The target is an N-acetyltransferase from Lactobacillaceae.

Target sequence: MFTYQINHDVSLAIPNPRRDAEPLFNLINNNRDWYKQWLPWVDYIKSVTGEIIYLHRCLVDFANERSLNAIIMDKGKIAGMISFNGFRQLDHSADIGYWLGLPYQHHGIATNATHGLCQLGFNDYNLNKVIINASVDNHASNEVAKRCSFHLDGRLRANELLNGIYHDENRWSLLKAEFK

Starting binder: MSDEERLEELLRRYEAGELTASELAREILSSNPRLREKFLRHEDEYVRELARKALSDPESLSKGEVIAILFLAGFEVEVDEAVVAVAAAIDNS

Predicted complex (target, then binder):
Amino acid sequence: MFTYQINHDVSLAIPNPRRDAEPLFNLINNNRDWYKQWLPWVDYIKSVTGEIIYLHRCLVDFANERSLNAIIMDKGKIAGMISFNGFRQLDHSADIGYWLGLPYQHHGIATNATHGLCQLGFNDYNLNKVIINASVDNHASNEVAKRCSFHLDGRLRANELLNGIYHDENRWSLLKAEFK
Amino acid sequence: MSDEERLEELLRRYEAGELTASELAREILSSNPRLREKFLRHEDEYVRELARKALSDPESLSKGEVIAILFLAGFEVEVDEAVVAVAAAIDNS
């Protein structure tokens, strides 16, 4: 499947490095400092070349069922990415991460993409549980988990090092039996 | 032989066990002067470093570095599916 339609405007697509590398790099590069506060990996994507390598890695990991890294499309434009960062095959679980380009934030796109990825995970990847870990101070990401009806499992102390500072994270989870 | 055909043949030789991953990385550049030059004069220093290492000391390449060479070569010569398949095989070896 090259595209998984979520609603009229939002879909998920398997990366195409030749099509997607430059638009994705530009979304990151135009507002690098904004993304860096929560996404330390932006420092390692210094060029279109880095994005080309990354998107190809996404395809290898897709083929090996290690992770699923999808392009978020909104009204036919590349809006960001959403992923199952790593499948825990024995436990039938995976954690979700995402980022949106600044023009696409605050329009419900992340919530719709997360809902659609949950549907993919439960129906096509035989997952029993999906997880969102979000820094307690990342209010947008915590709101996405809440809007998708995830259960707040707890607060993980000093669970992430971001730009030299340790952050607590909220762990949210959603079980297949709870998913609508 | 086109650049696409050259790369595909090297990938087939890897799949057939005729080349190791390190040898594949070297051959991608050493057997194709246009690709070799593109890598050695690339605007990104990381790409230039990969090329120098592949040509002078391929056994020192990590799996990730071999795979990066595959990705960049495939991108340049427009070979997509076969590159991903071989990279996946190297990653699992």

All structures and binding outcomes here are predictions, with no experimental measurements behind them.

## Trial 1: P58A/G64E

Binder residues P58, in a loop, and G64, in helix 5, make no steady target contact. Would P58A/G64E make binding worse or better?

Result: Better, as predicted, and this variant becomes the template, the design that subsequent trials build on. Neither new residue engages the target, so contacts do not explain the gain.

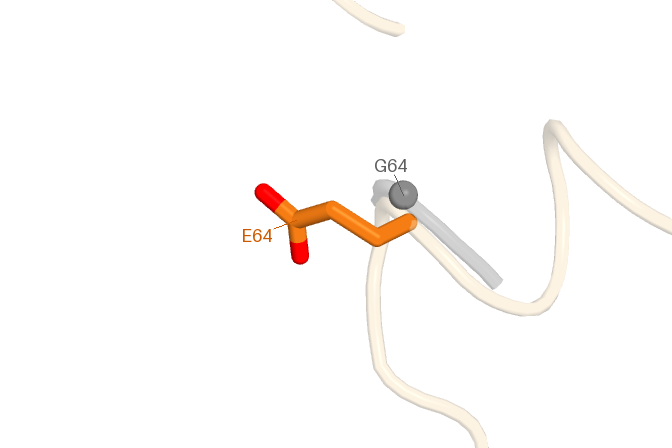
G64E, with no target residue nearby; close-ups show old side chains in gray, new ones in orange and target residues in blue. The close-ups each come from a single predicted structure, whose polar contacts are dashed; the text goes by what most predictions agree on, which may be fewer bonds.

## Trial 2: D44S/D91K

Binder D44 hydrogen-bonds to target S47 and touches T49; binder D91 forms salt bridges with target R57 and R66, near D61. How would D44S/D91K change engagement?

Result: Predicted engagement weakens sharply, and no reliable binding arrangement emerges. Lysine may repel the arginines, though either substitution could be responsible.

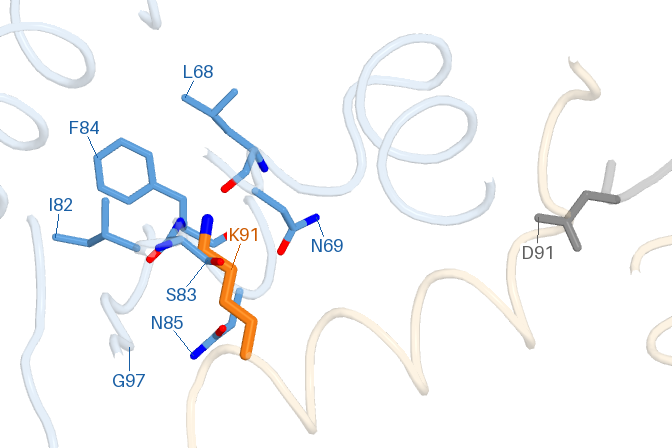
D91K overlaid on the template's pose, with target residues including L68, N69 and F84.

## Trial 3: D44F/D91I

Could D44F/D91I boost binding by swapping the same two aspartates, in a loop and helix 6, for hydrophobic residues?

Result: No, computed binding falls steeply, and the binder's placement becomes uncertain. Neither side chain can reproduce the aspartates' polar bonds, a plausible cause.

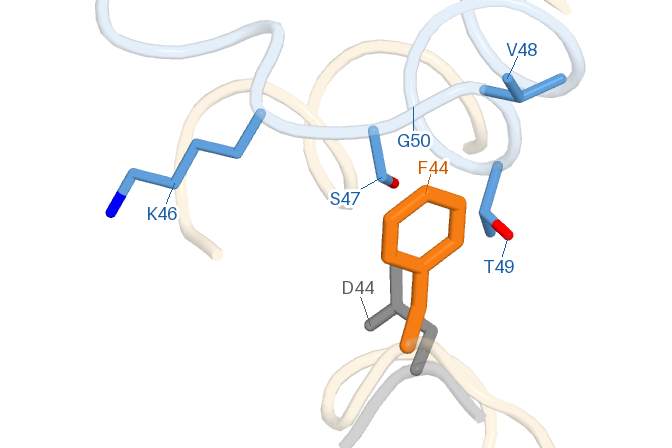
D44F overlaid on the template's pose, beside target K46 through G50.

## Trial 4: G74Y/N92E

Binder G74 grazes target R18, and binder N92 hydrogen-bonds to target R66. Does G74Y/N92E hurt binding?

Result: Yes, predicted binding suffers badly. Neither new residue holds a contact, although binder V47 now meets target T49. The lost hydrogen bond or tyrosine's bulk may be to blame.

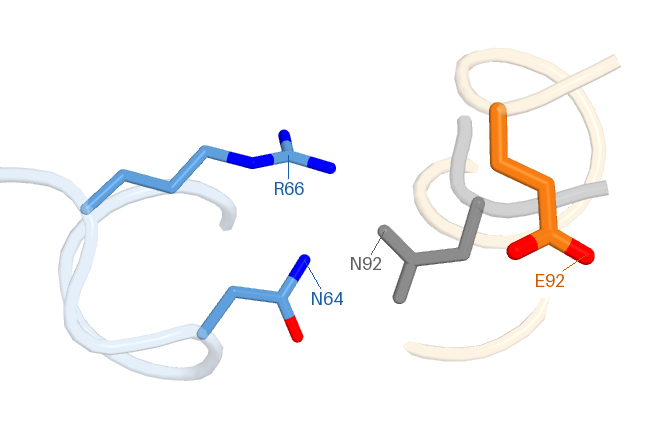
N92E with target N64 and R66.

## Trial 5: D44Y/F75A/A87L

Binder F75 nestles among target P17, R18, I52 and H56, with a backbone hydrogen bond to R18. Binder D44 meets target S47 and T49, while binder A87 brushes target V60. How is binding affected by D44Y/F75A/A87L?

Result: Very negatively in the prediction, which yields no dependable complex. Losing the ring is a likely contributor, but the three effects cannot be separated.

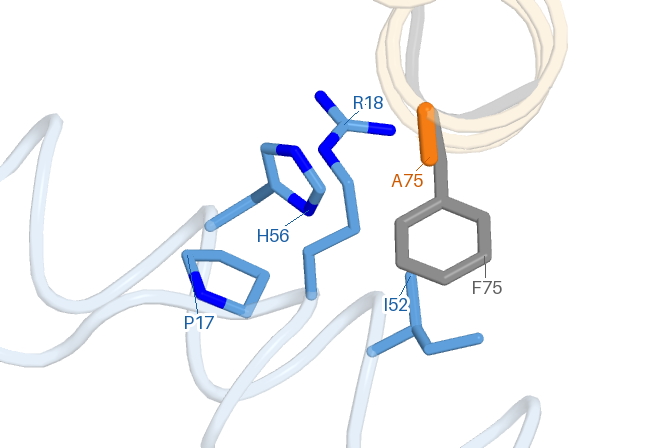
F75A overlaid on the template's pose, with target P17, R18, I52 and H56.

## Trial 6: F75L

Which way does binding move when F75L alone replaces that ring in helix 5?

Result: Predicted binding moves far downward. Leucine keeps target R18 and I52 but loses P17 and H56, and binder F71 loses target I53. Leucine seems too small to span this patch.

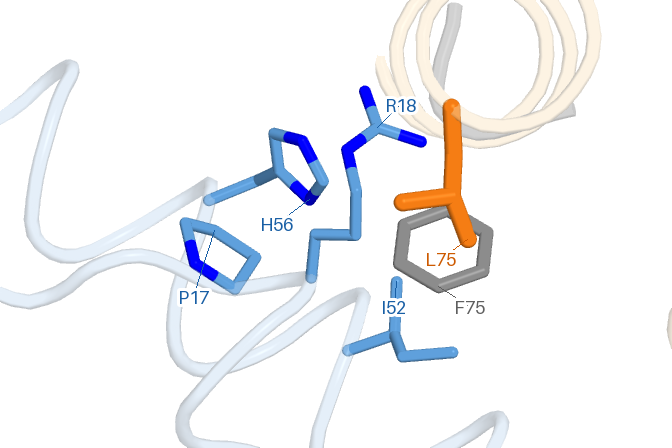
F75L with target P17, R18, I52 and H56.

## Trial 7: F71L

Binder F71, one helical turn away, lies against target I53, H56, R57 and V60. Would F71L make binding worse or better?

Result: Much worse, by prediction. Leucine retains only H56. New backbone hydrogen bonds, from binder A88 and D91 to target N64 and R66 respectively, apparently cannot replace the ring's broad packing.

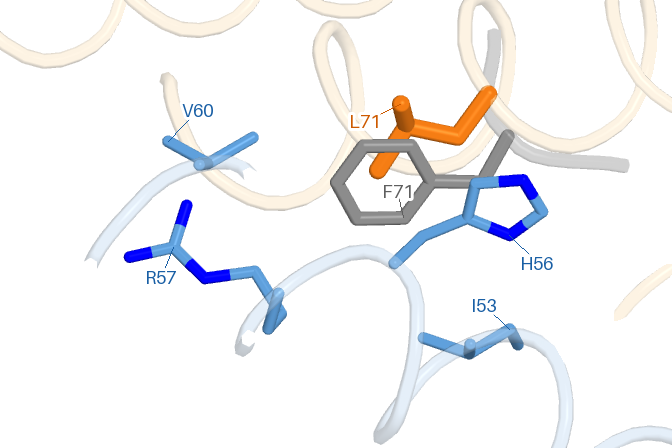
F71L with target I53, H56, R57 and V60.

## Trial 8: F71Y/V79A

F71Y/V79A adds a hydroxyl to the same ring and shortens a binder loop residue that skims target R18. How would engagement change?

Result: Modelled engagement weakens greatly. Both positions keep their partners, and binder D44 gains a hydrogen bond to target T49, so contacts leave the drop unexplained. Burying a hydroxyl or trimming the valine could be costly.

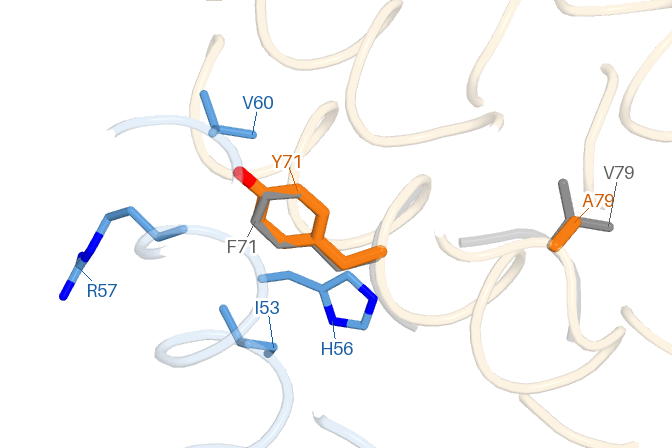
F71Y/V79A with target I53, H56, R57 and V60.

## Trial 9: L72Y

Binder L72, in helix 5, rests against target T49 and I53. Could L72Y boost binding?

Result: No, expected binding drops heavily. Tyrosine loses I53 and only grazes T49, suggesting that its larger, rigid ring fits poorly here.

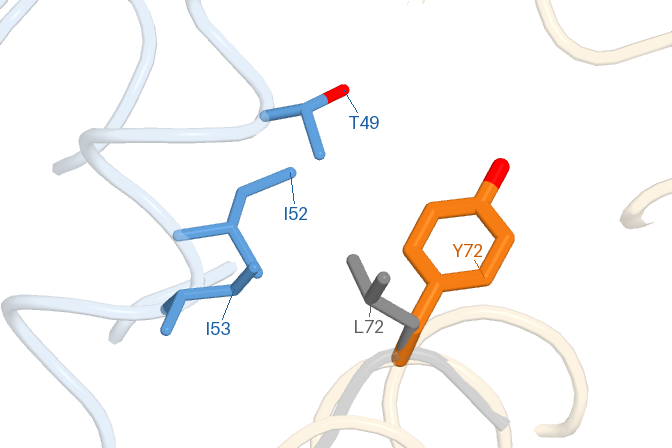
L72Y with target T49, I52 and I53.

## Trial 10: F75L/E78K/V84T

Binder F75 and loop residue E78 both touch target R18, while binder V84 covers target L59 and V60. Does F75L/E78K/V84T hurt binding?

Result: Yes, predicted binding suffers severely. Binder L75 again loses target P17 and H56, K78 stays against target R18, and T84 loses target V60. Binder F71 also loses target I53 and R57. F75L alone causes a large drop, so the other substitutions' effects remain unclear.

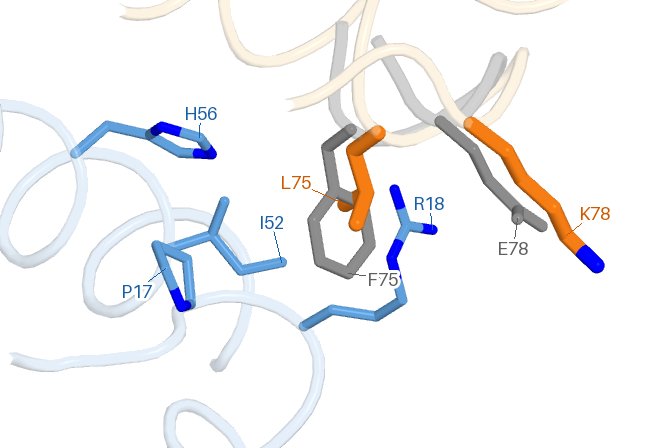
F75L/E78K with target P17, R18, I52 and H56.

## Trial 11: E78Q

Binder E78 leans on target R18 without forming a salt bridge. How is binding affected when E78Q removes its charge?

Result: Hardly at all, by prediction, and the template stays. Glutamine keeps the contact, and binder G74 gains a backbone hydrogen bond to target R18. The charge appears dispensable.

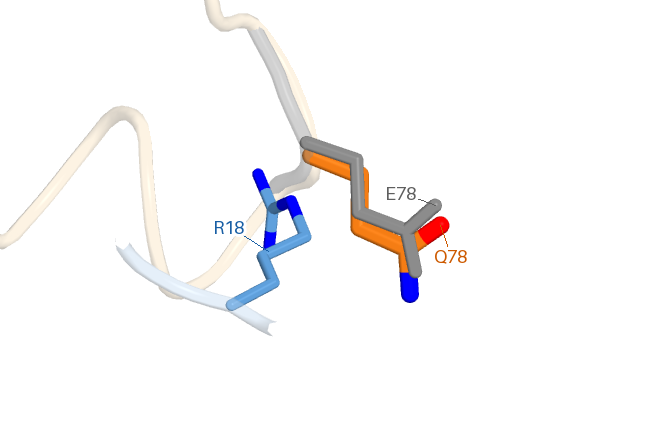
E78Q with target R18.

## Trial 12: A68P

Binder A68, in helix 5, lightly touches target I53. Which way does A68P move binding?

Result: Upward: predicted binding improves, and A68P joins the template. Proline still only brushes I53, while binder D44 and Y46 lose their contacts with target S47, T49 and I53. Contacts do not explain the gain; proline may favorably adjust the helix.

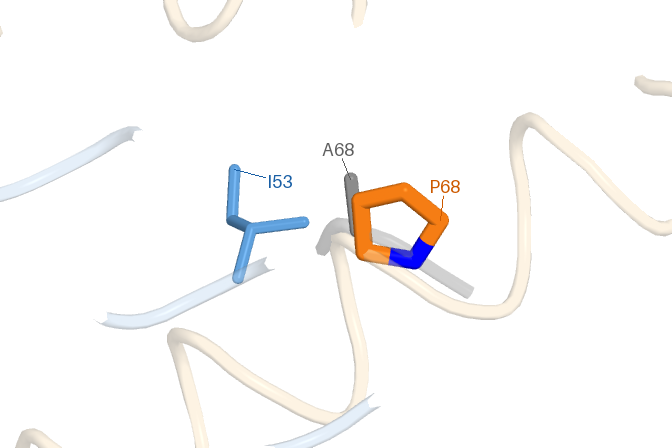
A68P with target I53.

## Trial 13: E78D

Would E78D, shortening the binder side chain that lies against target R18, make binding worse or better?

Result: Neither, in the prediction, so the template is unchanged. Aspartate keeps the packing and adds a salt bridge to R18, whose value may be offset by the cost of shedding water.

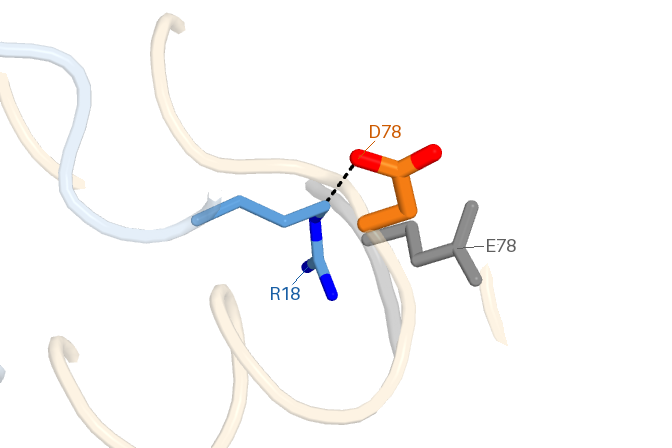
E78D with target R18.

## Trial 14: A89K

Binder A89, in helix 6, has no lasting target contact. How would A89K change engagement?

Result: Computed engagement weakens drastically, leaving no trustworthy placement. No direct contact accounts for this; a long, charged side chain may disturb the binder's own packing.

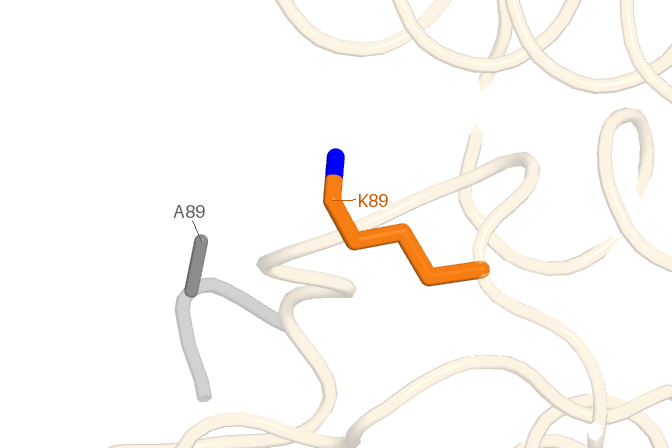
A89K overlaid on the template's pose, with no target residue nearby.

## Trial 15: E43Q/A87I

Binder E43 and A87 just reach target T49 and V60, respectively. Could E43Q/A87I boost binding?

Result: No, predicted binding is greatly reduced, and the complex becomes uncertain. Crowding at binder position 87 would fit both this result and trial 5, but neither isolates it.

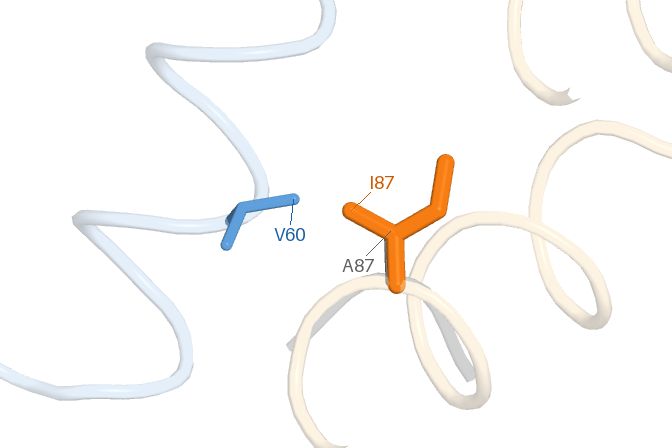
A87I with target V60.

## Trial 16: E8L/I67M/E78D

Binder E8, in helix 1, has no steady target partner; binder I67 grazes target R57, and binder E78 touches target R18. Does E8L/I67M/E78D hurt binding?

Result: No, it is predicted to help, and all three enter the template. Binder L8 and M67 add no contacts, D78 forms a salt bridge with target R18, and binder L72 gains target I52. Since E78D alone is neutral, the gain probably needs at least one of the others.

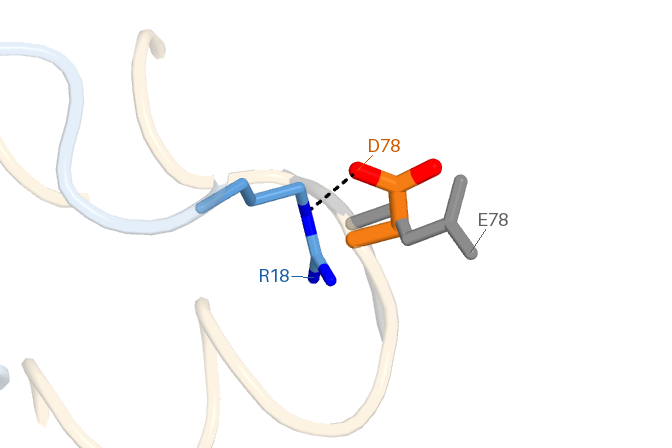
E78D with target R18.

## Trial 17: F75Y

Binder F75 now sits against target R18, I52 and H56. How is binding affected by F75Y?

Result: Modelled binding stays about level, and the template keeps phenylalanine. Tyrosine preserves those contacts and the backbone hydrogen bond, and adds target P17. Either aromatic ring seems to cover this patch.

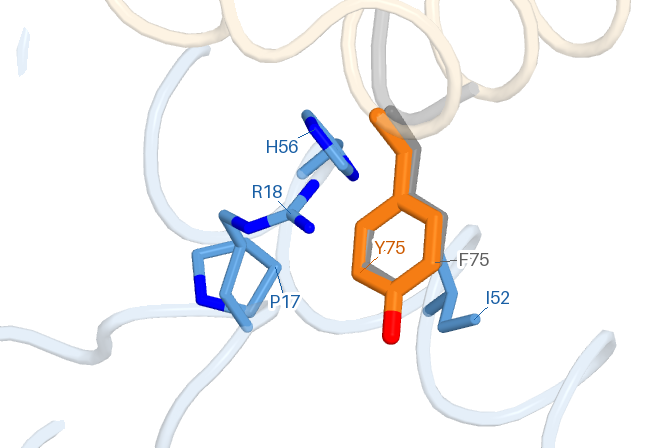
F75Y with target P17, R18, I52 and H56.

## Trial 18: D91E

Binder D91 pairs with target R57 and R66, touches V60 and lies near the like-charged D61. Which way does D91E move binding?

Result: Neither way appreciably, by prediction, so the template stays. Glutamate remains near D61 and loses the V60 contact and a backbone hydrogen bond to R66; binder N92 also loses its bond to R66. Both salt bridges survive, suggesting that charge matters more than length.

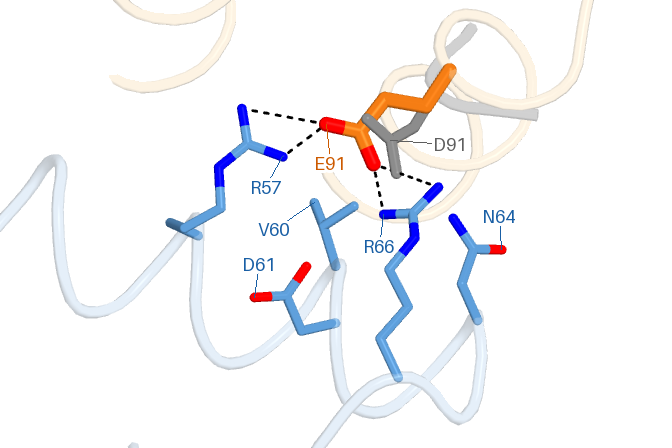
D91E with target R57, V60, D61, N64 and R66.

## What the predictions favor

The best design, from trial 16, carries E8L/P58A/G64E/I67M/A68P/E78D and is predicted to bind far better than the starting binder, with a confidently modelled interface.

Final binder: MSDEERLLELLRRYEAGELTASELAREILSSNPRLREKFLRHEDEYVRELARKALSDAESLSKEEVMPILFLAGFEVDVDEAVVAVAAAIDNS

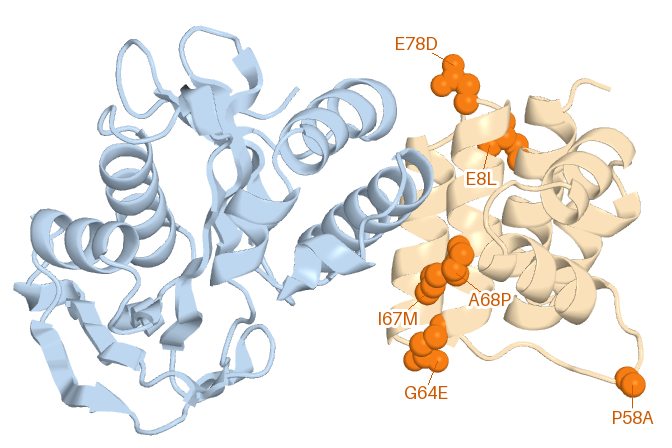
The final complex, with the target pale blue, the binder pale orange and substituted side chains as orange spheres.

The predictions favor a hydrophobic face on binder helix 5: phenylalanine at 71 against target I53, H56, R57 and V60; leucine at 72 against target T49, I52 and I53; and phenylalanine or tyrosine at 75 against target R18, I52 and H56. Binder V84 extends this packing to target L59 and V60.

Around that core, they favor polar partners for the target's arginines. Either acidic residue at binder position 91 pairs with target R57 and R66, binder N92 bonds to target N64 and R66, and binder D80 pairs with target R18. Binder position 78 accepts aspartate, glutamate or glutamine. Positions with little target contact also deserve attention, as A68P shows.

The predictions disfavor leucine at binder positions 71 or 75, tyrosine at 72 and lysine at 89. Removing the acid at 91 or enlarging 87 also looks risky, though that evidence comes only from combined substitutions.